Q: The target is bacteriohemerythrin from Eubacteriales: METGNELIDSEHRMLFDAINQLLDACATGSGRTQITQTAQFLADYVDQHFSDEEKLQRENEYPHYKSHHTFHIKYKEMIRNLSNEFKHSEVTVQKVGELNRLVSILISHIKSEDKRLANYLKGQDV

The starting minibinder is: SFEKDIKKAKKLAEKIEKKGASDDDIIAILTIYMALQLIAFIYDDDLDEEIIKEQKKEAKKSIKLLKEFSKKYGVDLKKEIKAFEKFL

A: Every structure and binding outcome here comes from computation, not experiment.

Q: The binder's Ile6, in helix 1, touches target Arg101 and Ser104. How does I6Y stack up against the starting design?

A: Ahead in predicted binding, so it becomes the current lead. Tyr6 meets target Gly97, Asn100 and Arg101, and the binder shifts. The ring probably fills space left open by the tiny glycine.

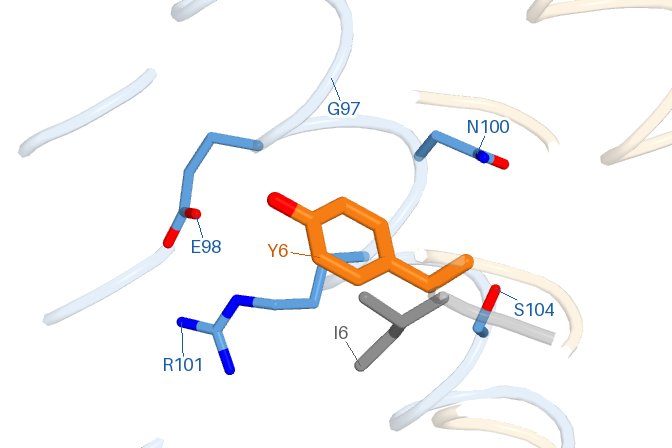
I6Y near target Gly97, Asn100 and Arg101, with the old side chain gray, the new orange and target residues blue. Each close-up shows one of several predicted models, with close polar atoms joined by dashes; some don't hold up in repeat predictions, and the text doesn't count them.

Q: What would you expect from D23E, T31V, L38A and E54M? In helix 2, Asp23 pairs with target Arg32, Thr31 touches target Leu22 and Leu23, and Leu38 meets target Phe16 and Ile19. Helix 3's Glu54 has no stable contact.

A: Binding is predicted to weaken. Val31 adds target Cys26 and Met54 reaches target Phe16, but binder positions 38, 41 and 47 lose that ring, which may outweigh the gains.

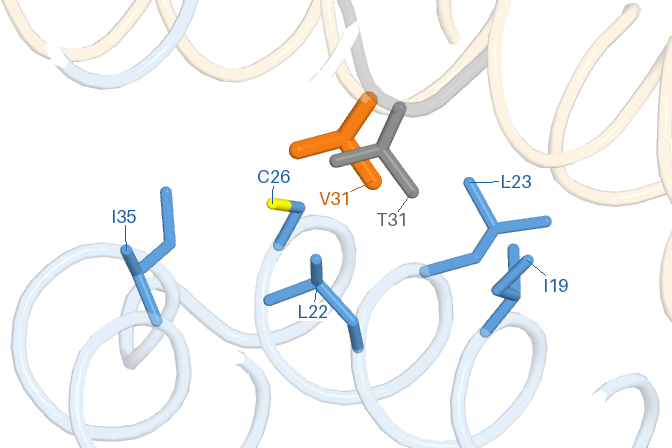
T31V beside target Leu22, Leu23 and Cys26.

Q: Does a candidate with D5N, A28K, I42M and D44E hold on more tightly? Binder Ala28 touches target Cys26 and Asp44 grazes target Lys111, while the other two lack steady partners.

A: Seemingly not; its predicted grip loosens. Met42 reaches target His12, Leu15 and Phe16, and Glu44 pairs with target Lys111, but the salt bridge to target Arg32 goes. Lysine may also fit poorly where alanine sat.

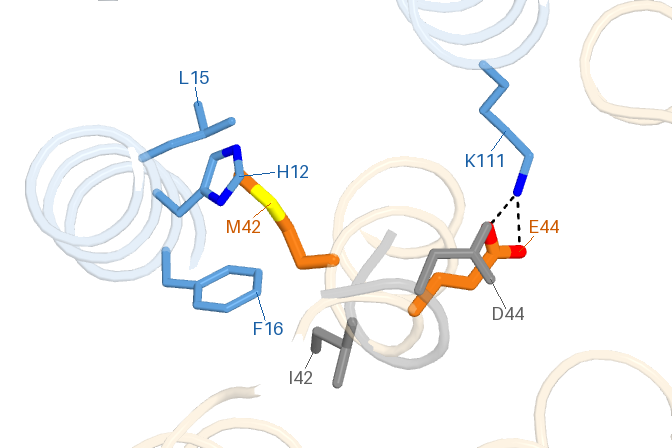
I42M and D44E near target His12, Leu15, Phe16 and Lys111, with the old binder overlaid on the new pose.

Q: Ala13 in helix 1 makes no lasting contact. How does A13F compare with the current lead?

A: It is predicted to fall behind. Phe13 reaches target Val93, while binder Phe2 loses target Ser108. Perhaps the bulky ring disturbs how helix 1 sits.

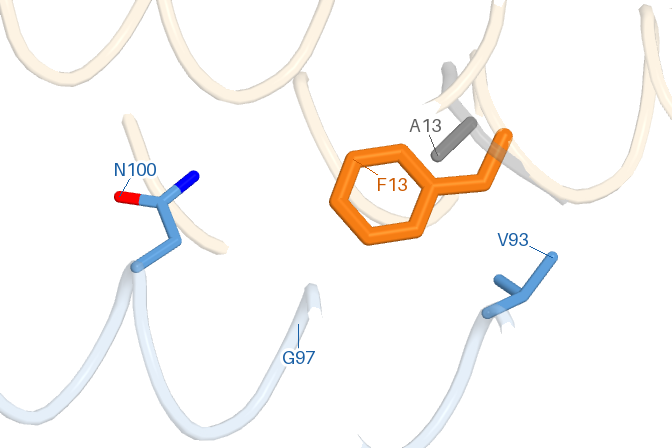
A13F near target Val93, Gly97 and Asn100.

Q: Helix 2's Leu30 rests against target Val96. What should L30Q do to binding?

A: It is expected to strengthen it, and the mutation is kept. Gln30 retains that contact and hydrogen-bonds to the target backbone at Val93 and Gly97, while its own backbone bonds to target Asn100. The amide likely satisfies backbone groups that leucine's side chain cannot.

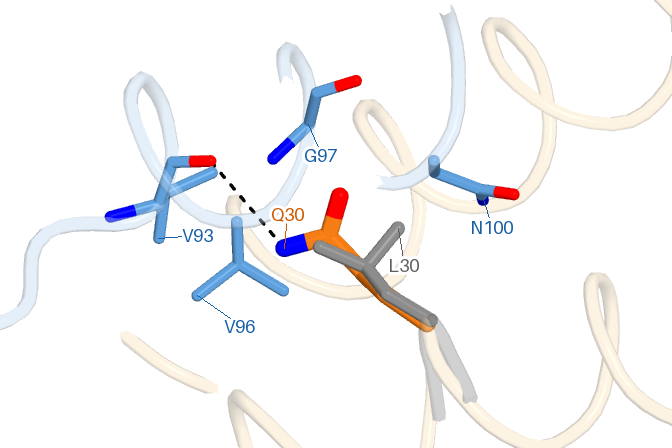
L30Q among target Val93, Val96, Gly97 and Asn100.

Q: Do E14L, Q30F, L47F and Q55W tighten the hold? Besides that glutamine, they replace light contacts: Glu14 with target Val93, loop residue Leu47 with target Asp9 and Phe16, and Gln55 with target Phe16 and Asn20.

A: Apparently not; the modelled grip stays similar and the current lead stands. Phe30 covers the same patch without hydrogen bonds, while Leu14, Phe47 and Trp55 meet target Val93, His12 and Phe16, respectively. Added nonpolar contact may offset the lost bonds.

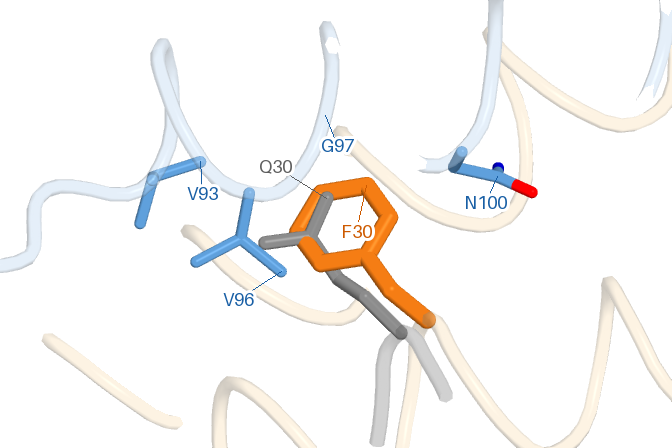
Q30F among target Val93, Val96, Gly97 and Asn100.

Q: How do A35F, L38A, I42L and D44E, all in helix 2, stack up? Ala35 grazes target Ile19 and Leu23, and Leu38 touches target Leu15, Phe16, Ile19 and Ile107. Ile42 meets target Phe16, and Asp44 pairs with target Lys111.

A: Ahead in the predictions, so all four carry forward. Phe35 lies against target Phe16 and Ile19, and Leu42 spans target His12, Phe16, Ile107 and Lys111. Ala38 keeps only target Phe16, and Glu44 disengages. Redistributing bulk may suit this largely nonpolar surface, though no single mutation can take the credit.

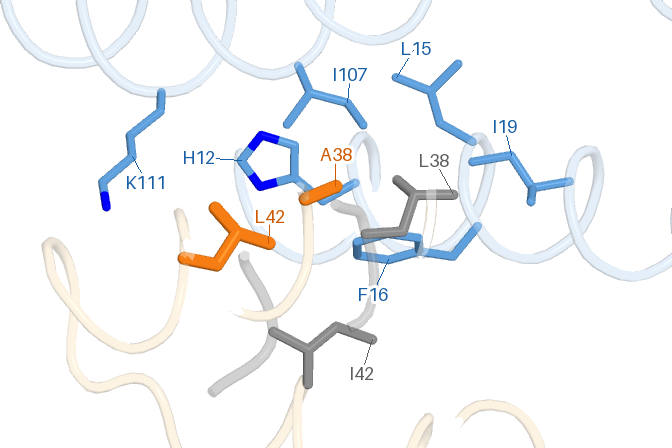
L38A and I42L near target His12, Phe16, Ile19 and Ile107.

Q: What would you expect from A13K, E17A, I26L and D46P? The first three positions touch target Val93, and Asp46 has no steady partner.

A: Predicted binding is much weaker. Lys13 and Leu26 still reach that valine, but Ala17 does not, and the binder shifts. Proline may distort the end of helix 2, although its effect is not isolated.

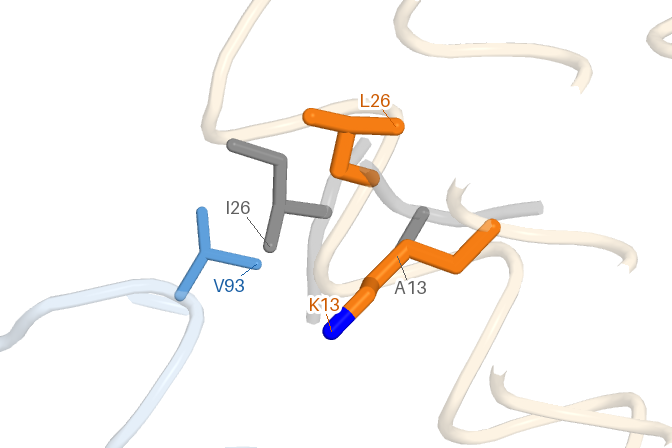
I26L and A13K beside target Val93.

Q: Helix 2's Ile39 leans on target Phe16. Does I39T hold more tightly?

A: Seemingly not; the predicted grip loosens sharply. Thr39 only skims the ring, suggesting that a smaller, more polar side chain covers it poorly.

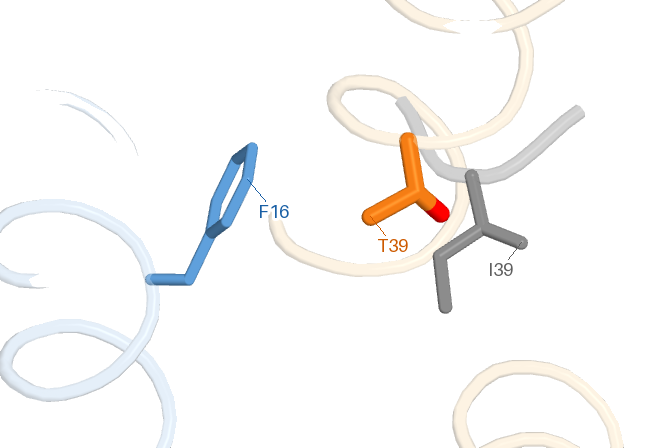
I39T beside target Phe16.

Q: Tyr33 in helix 2 has no consistent target contact. Where does Y33H stand?

A: Roughly level in predicted binding, so it is not adopted. His33 also stays off the target, which probably explains the tolerance.

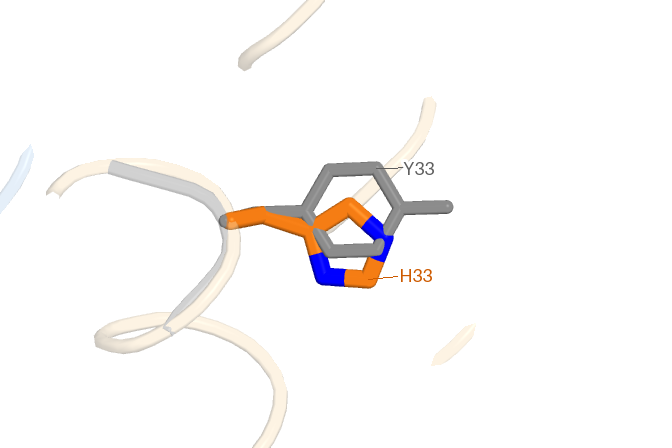
Y33H, with no target residue close enough to draw.

Q: Helix 3's Ser62 brushes target Leu23. What might S62V do to binding?

A: It is predicted to weaken it. Val62 gets no firmer hold on that leucine, and binder Ile32 loses it. The branched side chain may unsettle neighboring helices.

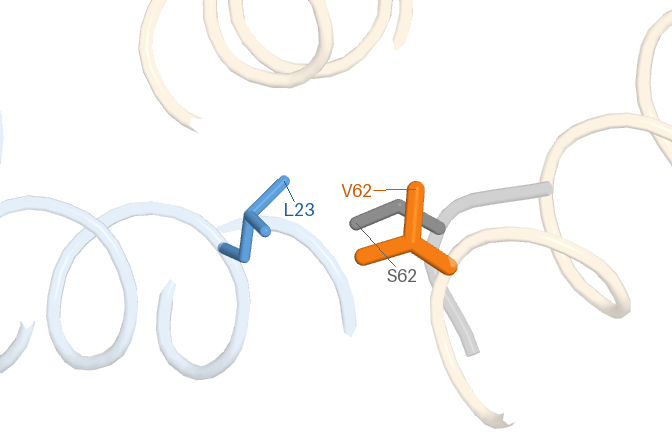
S62V near target Leu23.

Q: Helix 2's Gln37 has no steady target partner in the current lead. Does Q37L tighten the grip?

A: Seemingly not; the computed grip is far looser. Leu37 finds no partner either, but the binder shifts and its Asp24 loses target Cys26 and Gly31. Local contacts do not explain so large a drop.

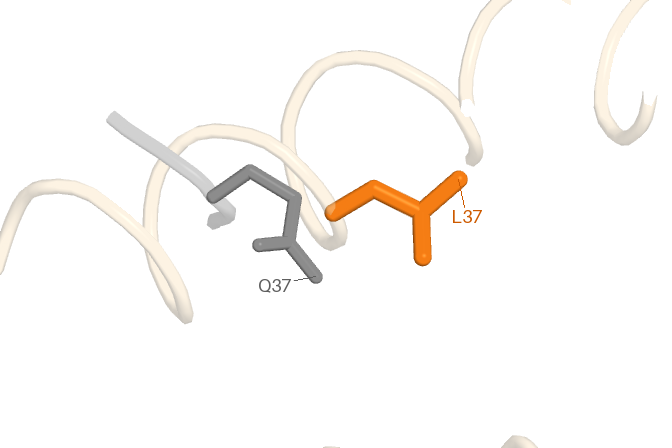
Q37L, with no target residue near enough to show.

Q: How does a candidate with I27V, A38F, I39R and D45S compare? In helix 2, Ile27 nestles among target Leu22, Cys26, Gly31, Ile35, Val91 and Val96. Ala38 and Ile39 touch target Phe16, and Asp45 pairs with target Lys111.

A: Far behind, by prediction, and the binder moves. Phe38 reaches target Leu15, Ile19 and Ile107, but Val27 keeps only target Gly31 and Ile35, and Arg39 disengages. Ser45 trades the salt bridge for a hydrogen bond to the backbone of target Met1. Lost nonpolar contact at binder positions 27 and 39 plausibly contributes.

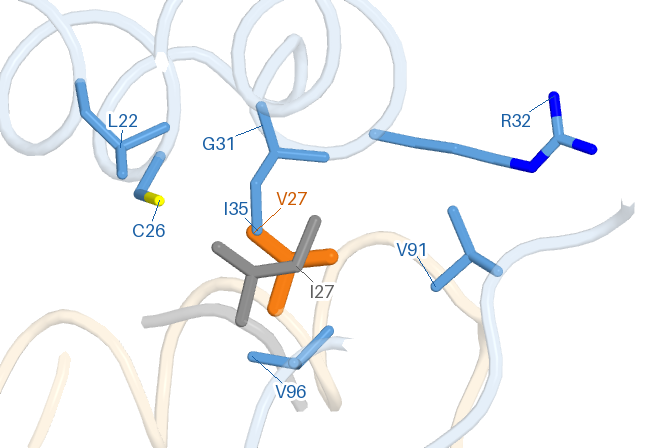
I27V among target Leu22, Cys26, Gly31, Ile35 and Val96.

Q: Ala83 in helix 4 does not engage the target. What would A83L do to binding, if anything?

A: Little or no change is expected, so alanine stays. Leu83 likewise appears to lie outside the interface.

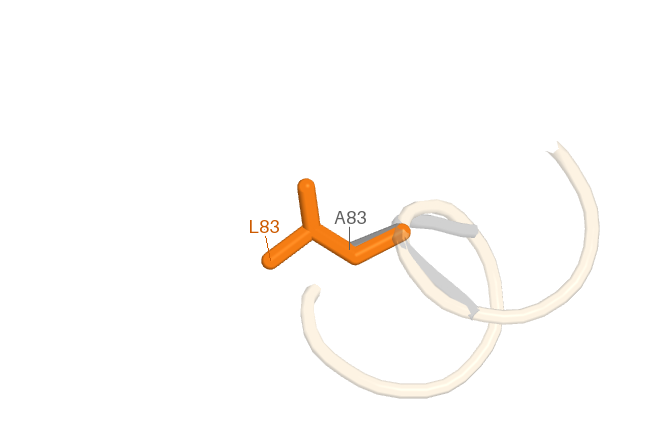
A83L, with no target residue within drawing range.

Q: Binder Gln30 now bonds to the backbone of target Val93 and touches target Val96. Does Q30I hold on more tightly?

A: Apparently not; predicted binding drops steeply. Ile30 touches both valines but loses the hydrogen bond. That fits leucine's weaker showing, whereas phenylalanine may have compensated through its broader face or its accompanying mutations.

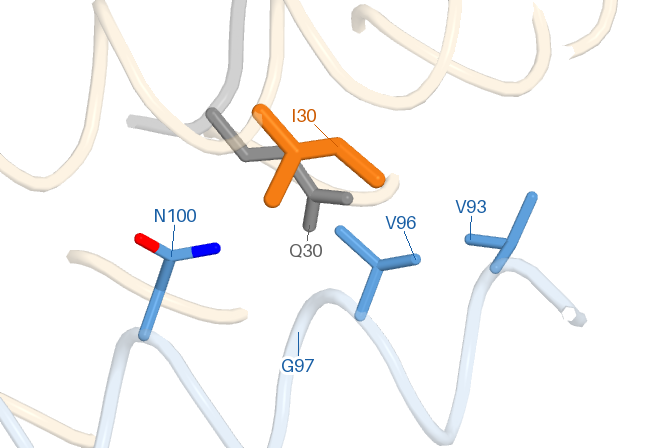
Q30I beside target Val93 and Val96.

Q: Helix 2's Ile32 contacts target Leu23. How does I32L stack up?

A: About level in modelled binding, leaving the current lead in place. Leu32 keeps the contact, so either nonpolar shape seems to serve.

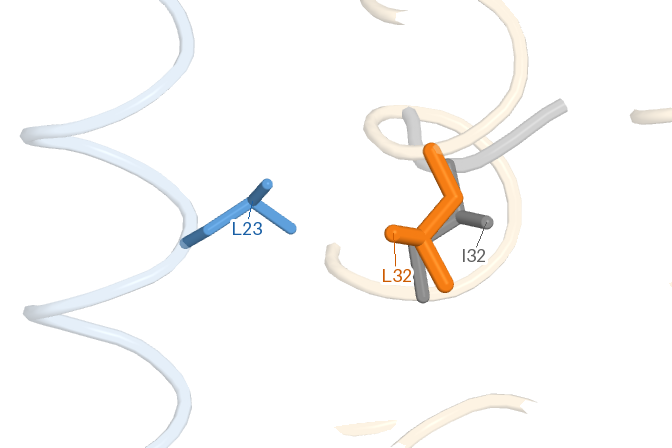
I32L beside target Leu23.

Q: What do you expect from Y6R, F35M, D48E and I51P? Tyr6 touches target Gly97 and Arg101, and Phe35 meets target Phe16 and Ile19. Loop residue Asp48 sits near the like-charged target Asp9, and helix 3's Ile51 contacts target Asp9, Arg13 and Phe16.

A: Binding is expected to weaken. Met35 adds target Asn20 and Leu23, and Glu48 escapes the repulsion, but Arg6 loses target Gly97 and Pro51 loses its contacts. Proline in a helix and a positive charge beside target Arg101 are both possible causes.

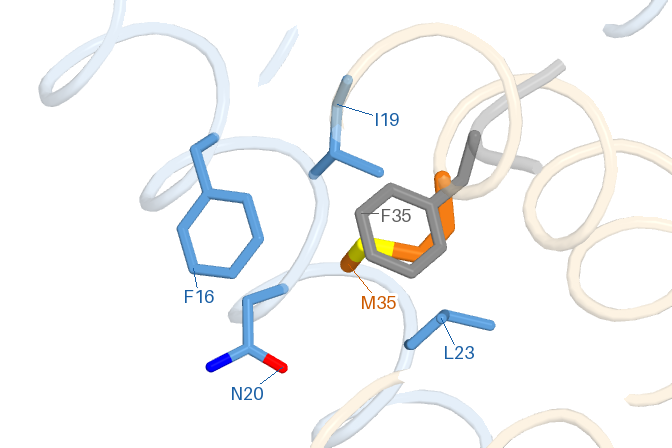
F35M near target Phe16, Ile19, Asn20 and Leu23.

Q: Which candidate is best overall?

A: The one carrying I6Y, L30Q, A35F, L38A, I42L and D44E, predicted to bind far better than the start: SFEKDYKKAKKLAEKIEKKGASDDDIIAIQTIYMFLQAIAFLYEDDLDEEIIKEQKKEAKKSIKLLKEFSKKYGVDLKKEIKAFEKFL

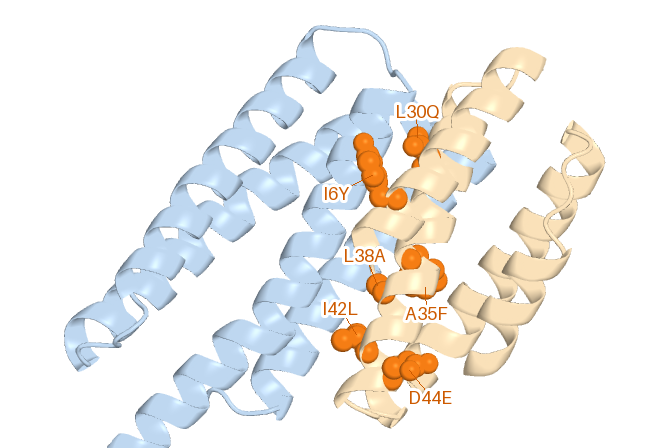
The final complex, with the target pale blue, the binder pale orange and side chains that differ from the start as orange spheres.

Q: What does this target want from a binder?

A: The predictions favor a largely nonpolar face on helix 2. Binder Ile27 fills the patch around target Leu22, Ile35 and Val96, while binder Phe35, Ala38, Ile39 and Leu42 surround target Phe16, helped by Ile51 from helix 3. Single mutations support tyrosine at binder position 6 over target Gly97, glutamine at 30 to bond with the target backbone, and isoleucine at 39. Around these, binder Asp23, Asp45, Glu54 and Lys61 form modelled salt bridges with target Arg32, Lys111, Arg13 and Asp24, respectively.

On the binder, the predictions disfavor leucine or isoleucine at 30, polar residues at 39, phenylalanine at 13 and valine at 62, and less certainly prolines in helices. They also favor keeping Gln37 over leucine, a reminder that a residue can matter without a steady target contact.